Student: The target is peptide deformylase from the Microgenomates group: MNIIHTPHEVLTTPAATVGRIDKKIHTLISEMKKALVAHKDPEGVGLAATQVGVAKRIFIMMPTKQAPIEVFINPEIVEQSEISHVSKSKETRLEGCLSIPRLWGPVRRSEKVRLVWQDEHGMQREEWFSGFKAIIIQHEVDHLNGILFTQRIMEQHGRLYIEKDGELEEYKI

The starting binder is: MRYIDIKKRRIKRRRRTRATEEVDRFIQKLKEELIEEIEEIVGAKNKVLYNFLIDILYLVLIKIKRKLFDEIEEQ

Modelled complex:
Amino acid sequence: MNIIHTPHEVLTTPAATVGRIDKKIHTLISEMKKALVAHKDPEGVGLAATQVGVAKRIFIMMPTKQAPIEVFINPEIVEQSEISHVSKSKETRLEGCLSIPRLWGPVRRSEKVRLVWQDEHGMQREEWFSGFKAIIIQHEVDHLNGILFTQRIMEQHGRLYIEKDGELEEYKI
Amino acid sequence: MRYIDIKKRRIKRRRRTRATEEVDRFIQKLKEELIEEIEEIVGAKNKVLYNFLIDILYLVLIKIKRKLFDEIEEQ
């Protein structure tokens, strides 16, 4: 499966709940894992099913190259902390998206989220996530709600960086 | 999702001139007017279409701004 780039309707379409976790769902998850690990510079750390053209509520997460890929089916953020104010003034980490090449920007996110989901075996799970995992989860759940990180930058009046020839150029839109 | 650390990257800064300031103002005004038009046409009744149009608008404005800045520097 190829990663879909913006603009594309599927990327702004809220994804549908997964009913039965069947062979089609397992095949989709396998293809999503292949698509995620195929990116090498910088490596992908999360991917939503909408980014491979399937409007289903599934995302995967791989926060480091050594981490196993975690699968999240029908994820829902049921609690979250306040959106961090401090990281905005000292932001050194920029979000990017596999569907929006060469664009980077700071996005304010909650530091902690409580997520409920099904794993790929259909088992109900619930956990608080913090730090980088919390950031990835919010980014991927946004995808499932048809929201791109550039929309978050716009609503937060944030800066955008465009990468060209190994350099970043700052823009404000 | 991907991420980078801005401290490990080289930042290009464009020279600020009257021309680039005029481009900034033009792009900001255009964004505000087009968002207002999209909201009027679509309203709250079709969130999918709204998000799609906003995504396109943002990408188009980025491309326009970059092209205008490039033309200023090519002088």
């Amino acid at each position: 499966m190829n990663i879909i780039h913006t603009p594309h309707e599927v990327l702004t379409t809220p994804a549908a709940t997964v009913g039965r976790i069947d062979k089609k769902i397992h095949t989709l998850i396998s293809e999503m894992k292949k698509a995620l690990v195929a990116h090498k510079d910088p490596e992908g750390v999360g991917l939503a099913a909408t980014q491979v053209g399937v409007a289903k509520r599934i995302f995967i997460m791989m926060p480091t190259k050594q981490a196993p890929i975690e699968v999240f089916i029908n994820p829902e953020i049921v609690e979250q902390s306040e959106i961090s104010h401090v990281s905005k003034s000292k932001e050194t980490r920029l979000e990017g998206c596999l569907s929006i090449p060469r664009l980077w920007g700071p996005v304010r996110r909650s530091e902690k989220v409580r997520l409920v989901w099904q794993d790929e075996h259909g088992m109900q799970r619930e956990e608080w996530f913090s730090g980088f995992k919390a950031i990835i989860i919010q980014h991927e759940v946004d995808h499932l709600n048809g929201i791109l990180f550039t929309q978050r930058i716009m609503e937060q009046h944030g800066r955008l960086y465009i990468e060209k020839d190994g350099e970043l150029e700052e823009y404000k839109i | 999702m991907r991420y980078i650390d801005i401290k490990k990257r080289r930042i290009k800064r464009r020279r600020r001139t009257r021309a680039t300031e005029e481009v900034d103002r033009f792009i900001q005004k255009l964004k505000e007017e087009l968002i207002e038009e999209i909201e009027e046409i679509v309203g709250a009744k079709n969130k999918v279409l709204y998000n799609f149009l906003i995504d396109i608008l943002y990408l188009v404005l980025i491309k326009i701004k970059r092209k205008l800045f490039d033309e200023i520097e090519e002088q």

Tutor: Both the structures and the changes in binding come from computational prediction, and none is measured.

Student: What do Y3V and V48K do to the starting binder?

Tutor: Together they are predicted to be helpful, and this variant becomes the template. In the binder's first strand, Val3 keeps the old tyrosine's contact with target Phe132 but lets go of Arg93. In the second helix, Lys48 still touches target Thr13 and also reaches Glu9. A positive charge near that acid plausibly helps, though neither substitution is tested alone.

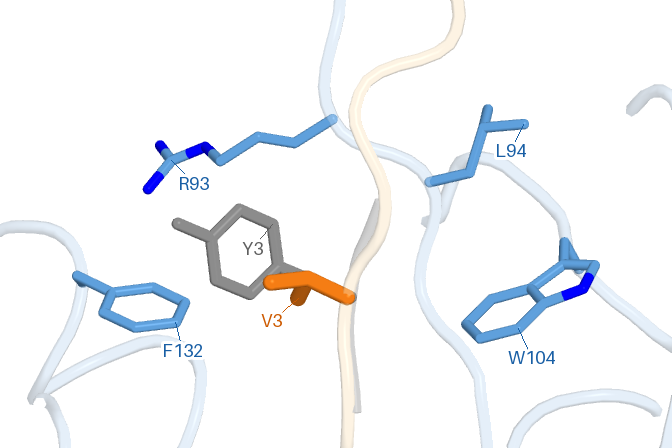
Y3V near target Arg93 and Phe132, with the old side chain gray, the new one orange and target residues blue. These views use one predicted model apiece and draw its polar contacts as dashes; the text follows the consensus of the predictions, so the two can differ.

Student: What about M1N with I54M?

Tutor: The pair is predicted to be harmless, with no gain, so the template stays. Binder Met1 lies against target Val45, Ile135 and Ile136. Asparagine gives up that greasy packing but hydrogen-bonds to target Gln51, Glu140 and His143, which may compensate. In the second helix, Met54 keeps target Met154 and loses Gln151.

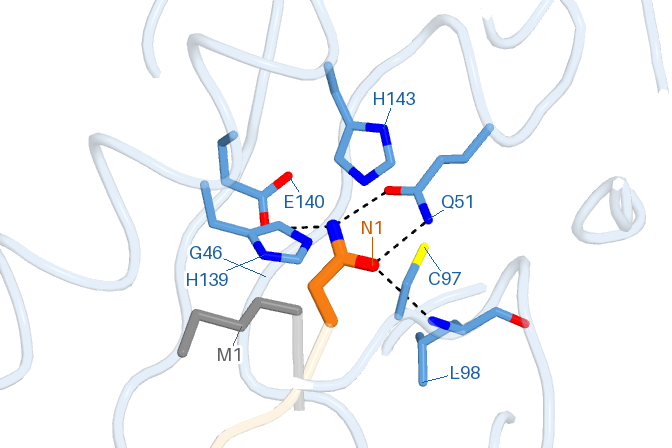
M1N among target Gln51, Glu140 and His143.

Student: And M1L with I62W?

Tutor: That variant is predicted to be harmful. Leu1 keeps the backbone hydrogen bonds but no longer reaches target Ile135. In the second helix, Trp62 retains target Leu160, Ile162 and Ile173 and adds Leu103. A poorer fit for the branched leucine or crowding by the large ring could be responsible.

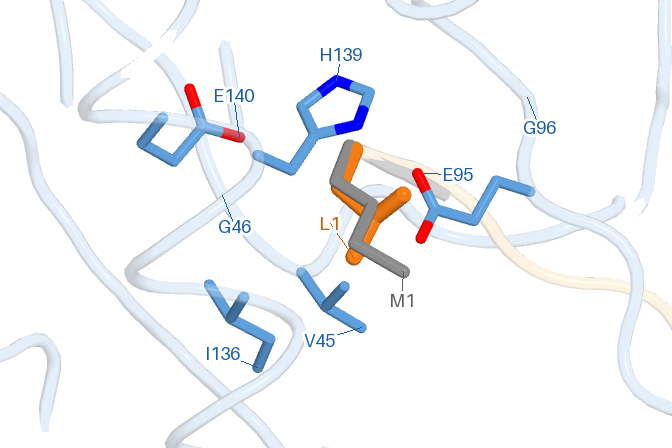
M1L beside target Val45, Ile136 and His139.

Student: How do R2Y and F52N fare?

Tutor: They are predicted to be harmful. Tyr2 preserves the arginine's contacts with target Pro42, Leu98 and Trp104, even adding a hydrogen bond to the Cys97 backbone. The clearer loss is in the second helix, where Phe52 rests on target His8 and Glu9, while the smaller, polar asparagine touches Thr12 instead. I suspect the missing ring.

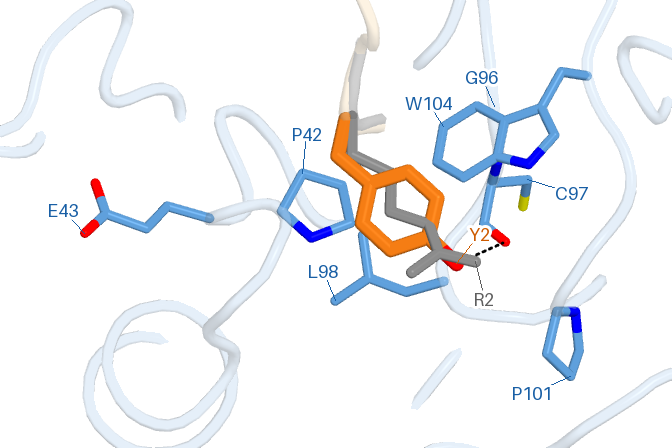
R2Y near target Pro42, Cys97, Leu98 and Trp104.

Student: What if we make K31R and F69Y?

Tutor: The prediction is that they are harmless, but no better. Arg31, in the first helix, still lies against target Met154 and Ile173, though without the lysine's hydrogen bond to the Ile173 backbone. Tyr69 meets target Tyr171 just as phenylalanine does. Both substitutions preserve the side chain's basic character.

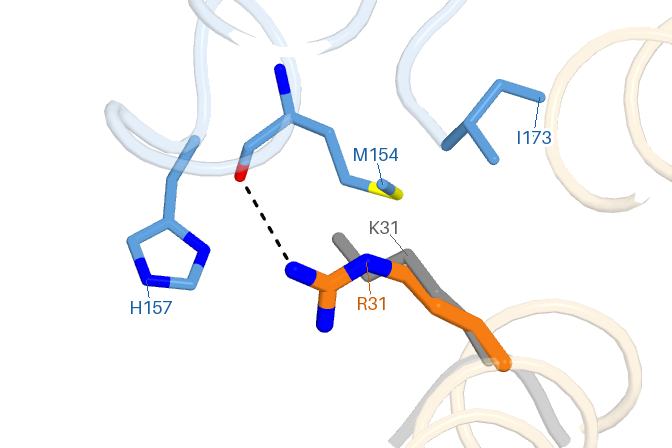
K31R beside target Met154 and Ile173.

Student: What happens with I11V and L59Y?

Tutor: This combination is predicted to be harmful. Binder loop residue 11 only grazes the target as either isoleucine or valine. In the second helix, Leu59 rests on target Pro7, whereas tyrosine finds no stable contact. The ring may be awkward to accommodate there.

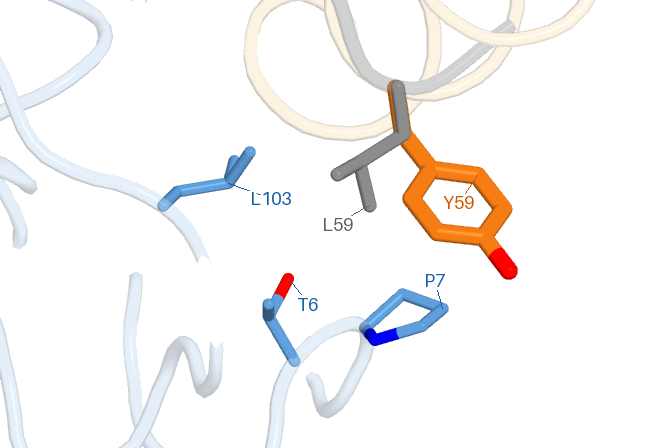
L59Y near target Thr6 and Pro7.

Student: And I35T together with K65Y?

Tutor: They are predicted to be harmless, leaving the template unchanged. In the first helix, Thr35 only brushes target Met154, which isoleucine sits firmly against. In the second, Tyr65 loses the lysine's contact with target Ile173 but keeps Tyr171 and a hydrogen bond to the Lys172 backbone. The positive charge appears dispensable.

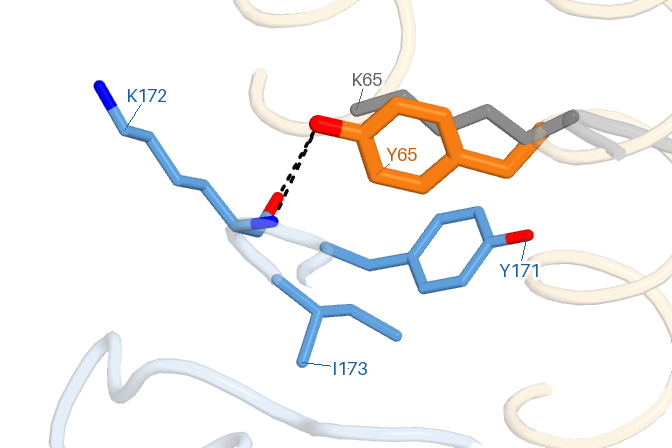
K65Y beside target Tyr171, Lys172 and Ile173.

Student: What about I35A and K65I, at those same positions?

Tutor: These are predicted to be severely harmful. The modelled binder has no reliable placement, so its new contacts cannot be read. Alanine offers little to target Met154, and isoleucine's side chain cannot hydrogen-bond to the Lys172 backbone as lysine and tyrosine do. Either loss might matter, as might a disturbance of the binder's own fold.

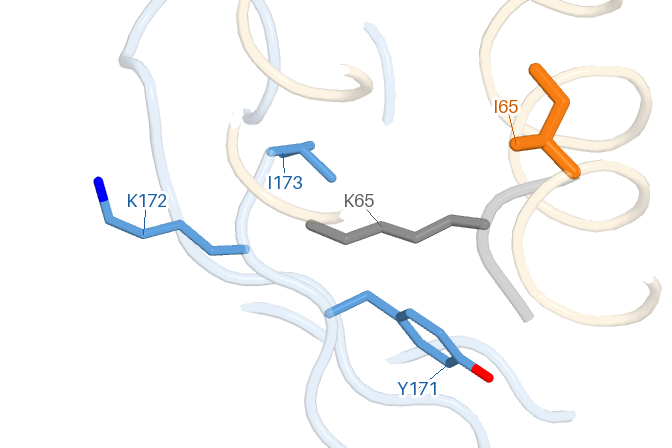
K65I with target Tyr171, Lys172 and Ile173.

Student: How does R2A with K48Y compare with the template?

Tutor: It is predicted to be harmful. Ala2 keeps its backbone bond to target Gly96 but is too short to reach Cys97 and Leu98. Tyr48 trades target Glu9 for Pro14, removing the positive charge near the acid. That fits the earlier reading of Lys48, although the shortened side chain at position 2 could equally be to blame.

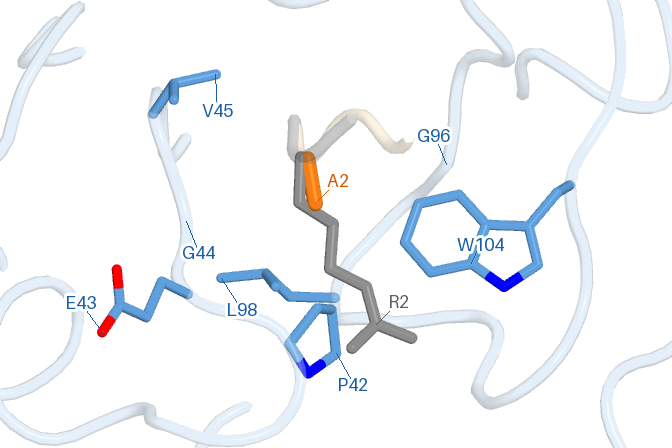
R2A near target Pro42, Gly96, Leu98 and Trp104.

Student: What do R9H and L59N do?

Tutor: They are predicted to be harmless, without improving anything. In the binder's loop, His9 loses the salt bridge to target Glu163 but stays against Leu168. Asn59 leaves target Pro7 and only skims Thr6. So losing the Pro7 contact probably does not by itself explain the L59Y variant; tyrosine's bulk or the accompanying I11V is more likely.

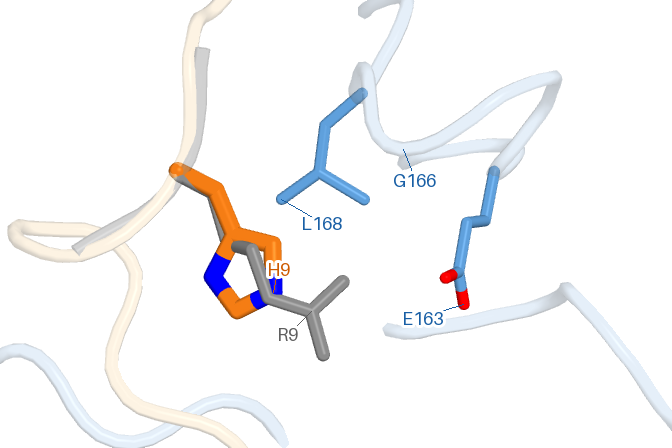
R9H between target Glu163 and Leu168.

Student: What about I6L and Y58F?

Tutor: This pair is predicted to be helpful and becomes the template. Leu6, in the loop after the binder's strand, keeps the same target partners: Thr92, Leu94 and Tyr161. In the second helix, Phe58 retains target Thr150, Met154, Leu160 and Ile173 and adds Leu103. That patch is mostly nonpolar, so removing a hydroxyl may spare the cost of burying it. Binder Gln28 also gains a hydrogen bond to target His157.

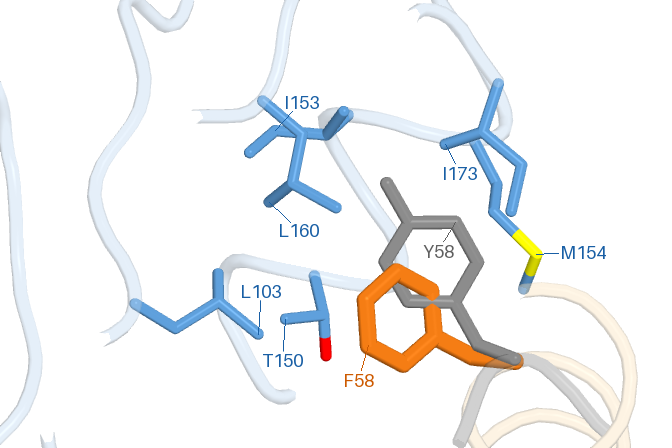
Y58F among target Leu103, Thr150, Met154, Leu160 and Ile173.

Student: On that template, how do R2Q and K31R fare?

Tutor: They are predicted to be harmless, and the template stands. Gln2 loses target Trp104 but keeps Leu98 and hydrogen-bonds to the Pro42 backbone, so this position seems not to need a charge. Arg31 gives up target Met154 while keeping hydrogen bonds to His157 and the Ile173 backbone.

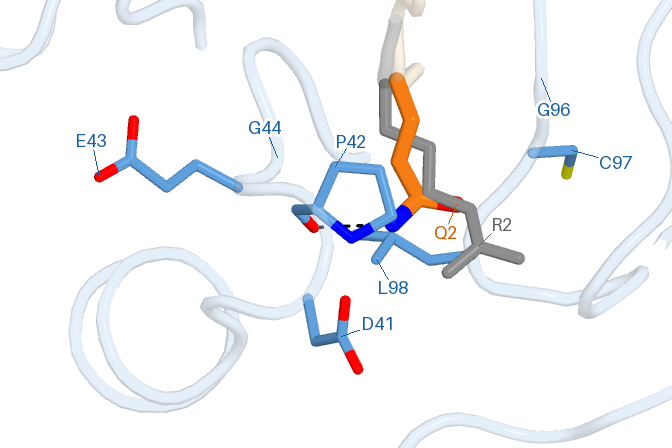
R2Q near target Pro42, Gly96 and Leu98.

Student: And R9Y with I54M?

Tutor: The variant is predicted to be harmless, with no advantage. Like histidine, Tyr9 stays on target Leu168 without the salt bridge to Glu163, again suggesting that the bridge is optional. Met54 adds target Met154 to the existing Gln151 contact, to no evident benefit.

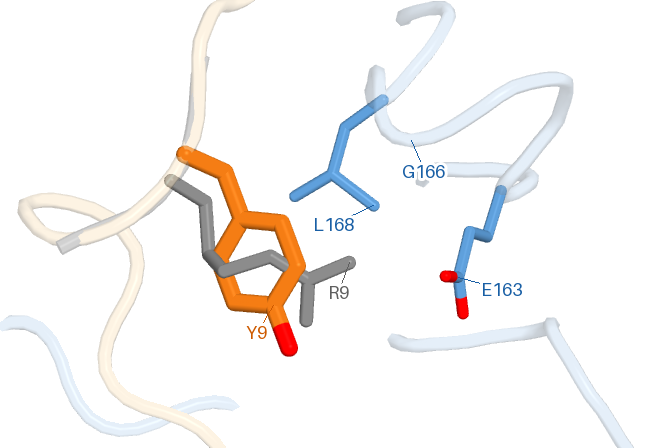
R9Y beside target Glu163 and Leu168.

Student: What if I54M comes with L6I instead?

Tutor: That is also predicted to be harmless, so nothing is carried forward. Ile6 touches target Thr92, Leu94 and Tyr161 as leucine does, and Met54 again reaches Met154. Since undoing I6L costs nothing apparent, Y58F is the likelier source of the earlier gain, provided Met54 is not masking a loss.

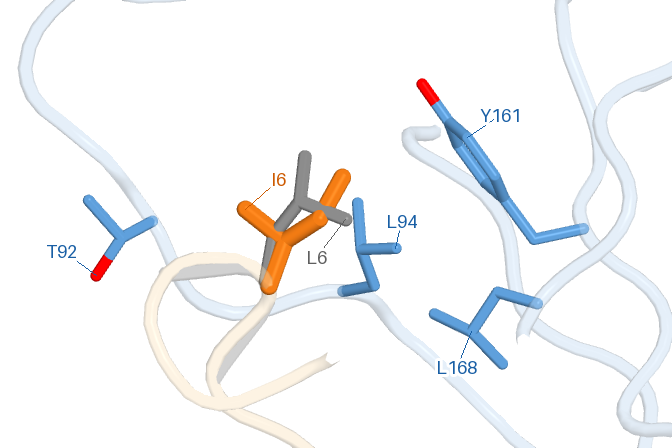
L6I against target Thr92, Leu94 and Tyr161.

Student: What happens with F58Y and L61Q?

Tutor: They are predicted to be harmful. With the hydroxyl restored, binder residue 58 loses target Leu103 and Leu160. Nearby in the helix, Gln61 contacts target Ile173, which leucine only grazes. This supports a preference for phenylalanine at 58, though the polar glutamine may share the blame.

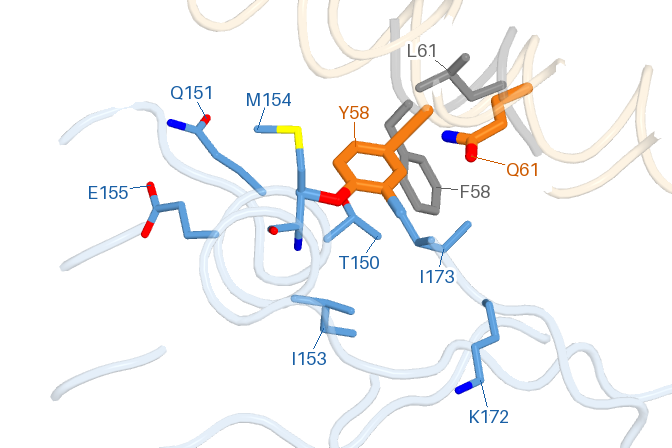
F58Y and L61Q near target Thr150, Met154 and Ile173.

Student: How about R2I and I4L, both in the binder's strand?

Tutor: The prediction is harmless, with no reason to replace the template. Ile2 keeps target Pro42, Leu98 and Trp104 and also touches Gly96 and Cys97. Leu4 loses target Pro42 but holds Leu94, Trp104 and Leu168. The backbone bonds to target Gly96 and Leu94 survive, which may be why the side chains can vary.

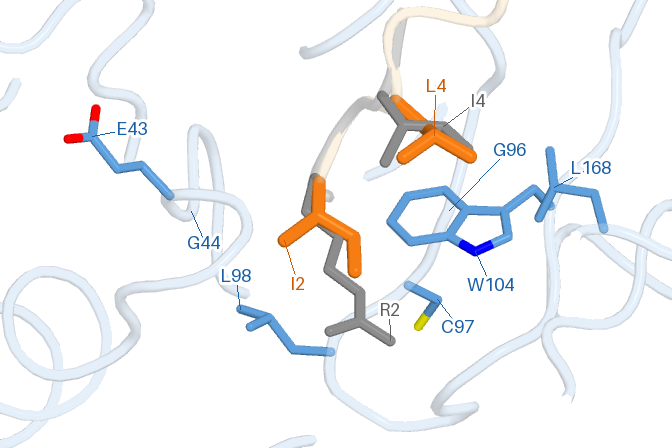
R2I and I4L near target Gly96, Leu98, Trp104 and Leu168.

Student: And M1W with I56L?

Tutor: Together they are predicted to be harmful. Trp1 keeps the methionine's contacts and adds target Phe132, while binder Val3 loses its own contact with that ring. In the second helix, Leu56 touches target Pro7 as isoleucine does. Tryptophan may be displacing its neighbour, but the contacts do not settle the cause.

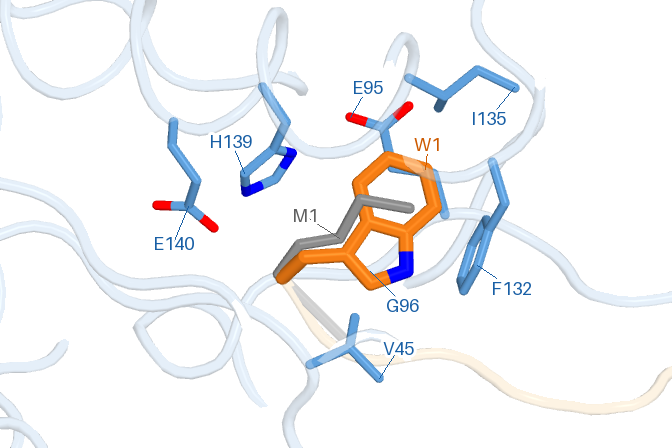
M1W among target Val45, Phe132, Ile135 and His139.

Student: Which design comes out best overall?

Tutor: The template carrying Y3V, I6L, V48K and Y58F. It is predicted to bind far better than the start, with a confidently modelled interface: MRVIDLKKRRIKRRRRTRATEEVDRFIQKLKEELIEEIEEIVGAKNKKLYNFLIDILFLVLIKIKRKLFDEIEEQ

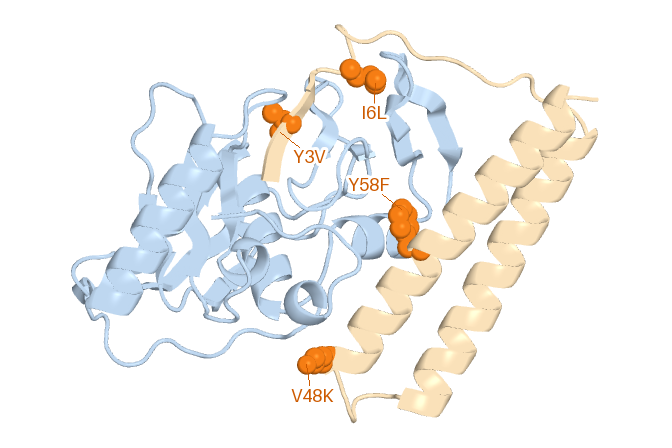
The final complex, with the target pale blue, the binder pale orange and side chains that differ from the start as orange spheres.

Student: So what does this target want from a binder?

Tutor: The predictions favor an extended N-terminal segment whose backbone pairs with target Val45, Gly46, Gly96, Leu94 and Thr92. Binder position 1 suits methionine, or asparagine with its compensating hydrogen bonds. Position 2 accepts arginine, glutamine or isoleucine, valine serves at 3, and 4 and 6 take leucine or isoleucine. In the following loop, the charge at 9 looks optional.

Along the binder's second helix, they favor lysine at 48 near target Glu9, phenylalanine at 52 against His8 and Glu9, and phenylalanine at 58 with isoleucine at 62 on the nonpolar patch around Leu160 and Ile173. Position 65 suits a side chain that can hydrogen-bond to the target's Lys172 backbone.

They argue most strongly against combining alanine at binder position 35 with isoleucine at 65. Other things to avoid are tryptophan at 1 or 62, leucine at 1, alanine at 2, asparagine at 52 and tyrosine at 48, 58 or 59. Each of these comes paired with another substitution, so the individual blame remains an inference.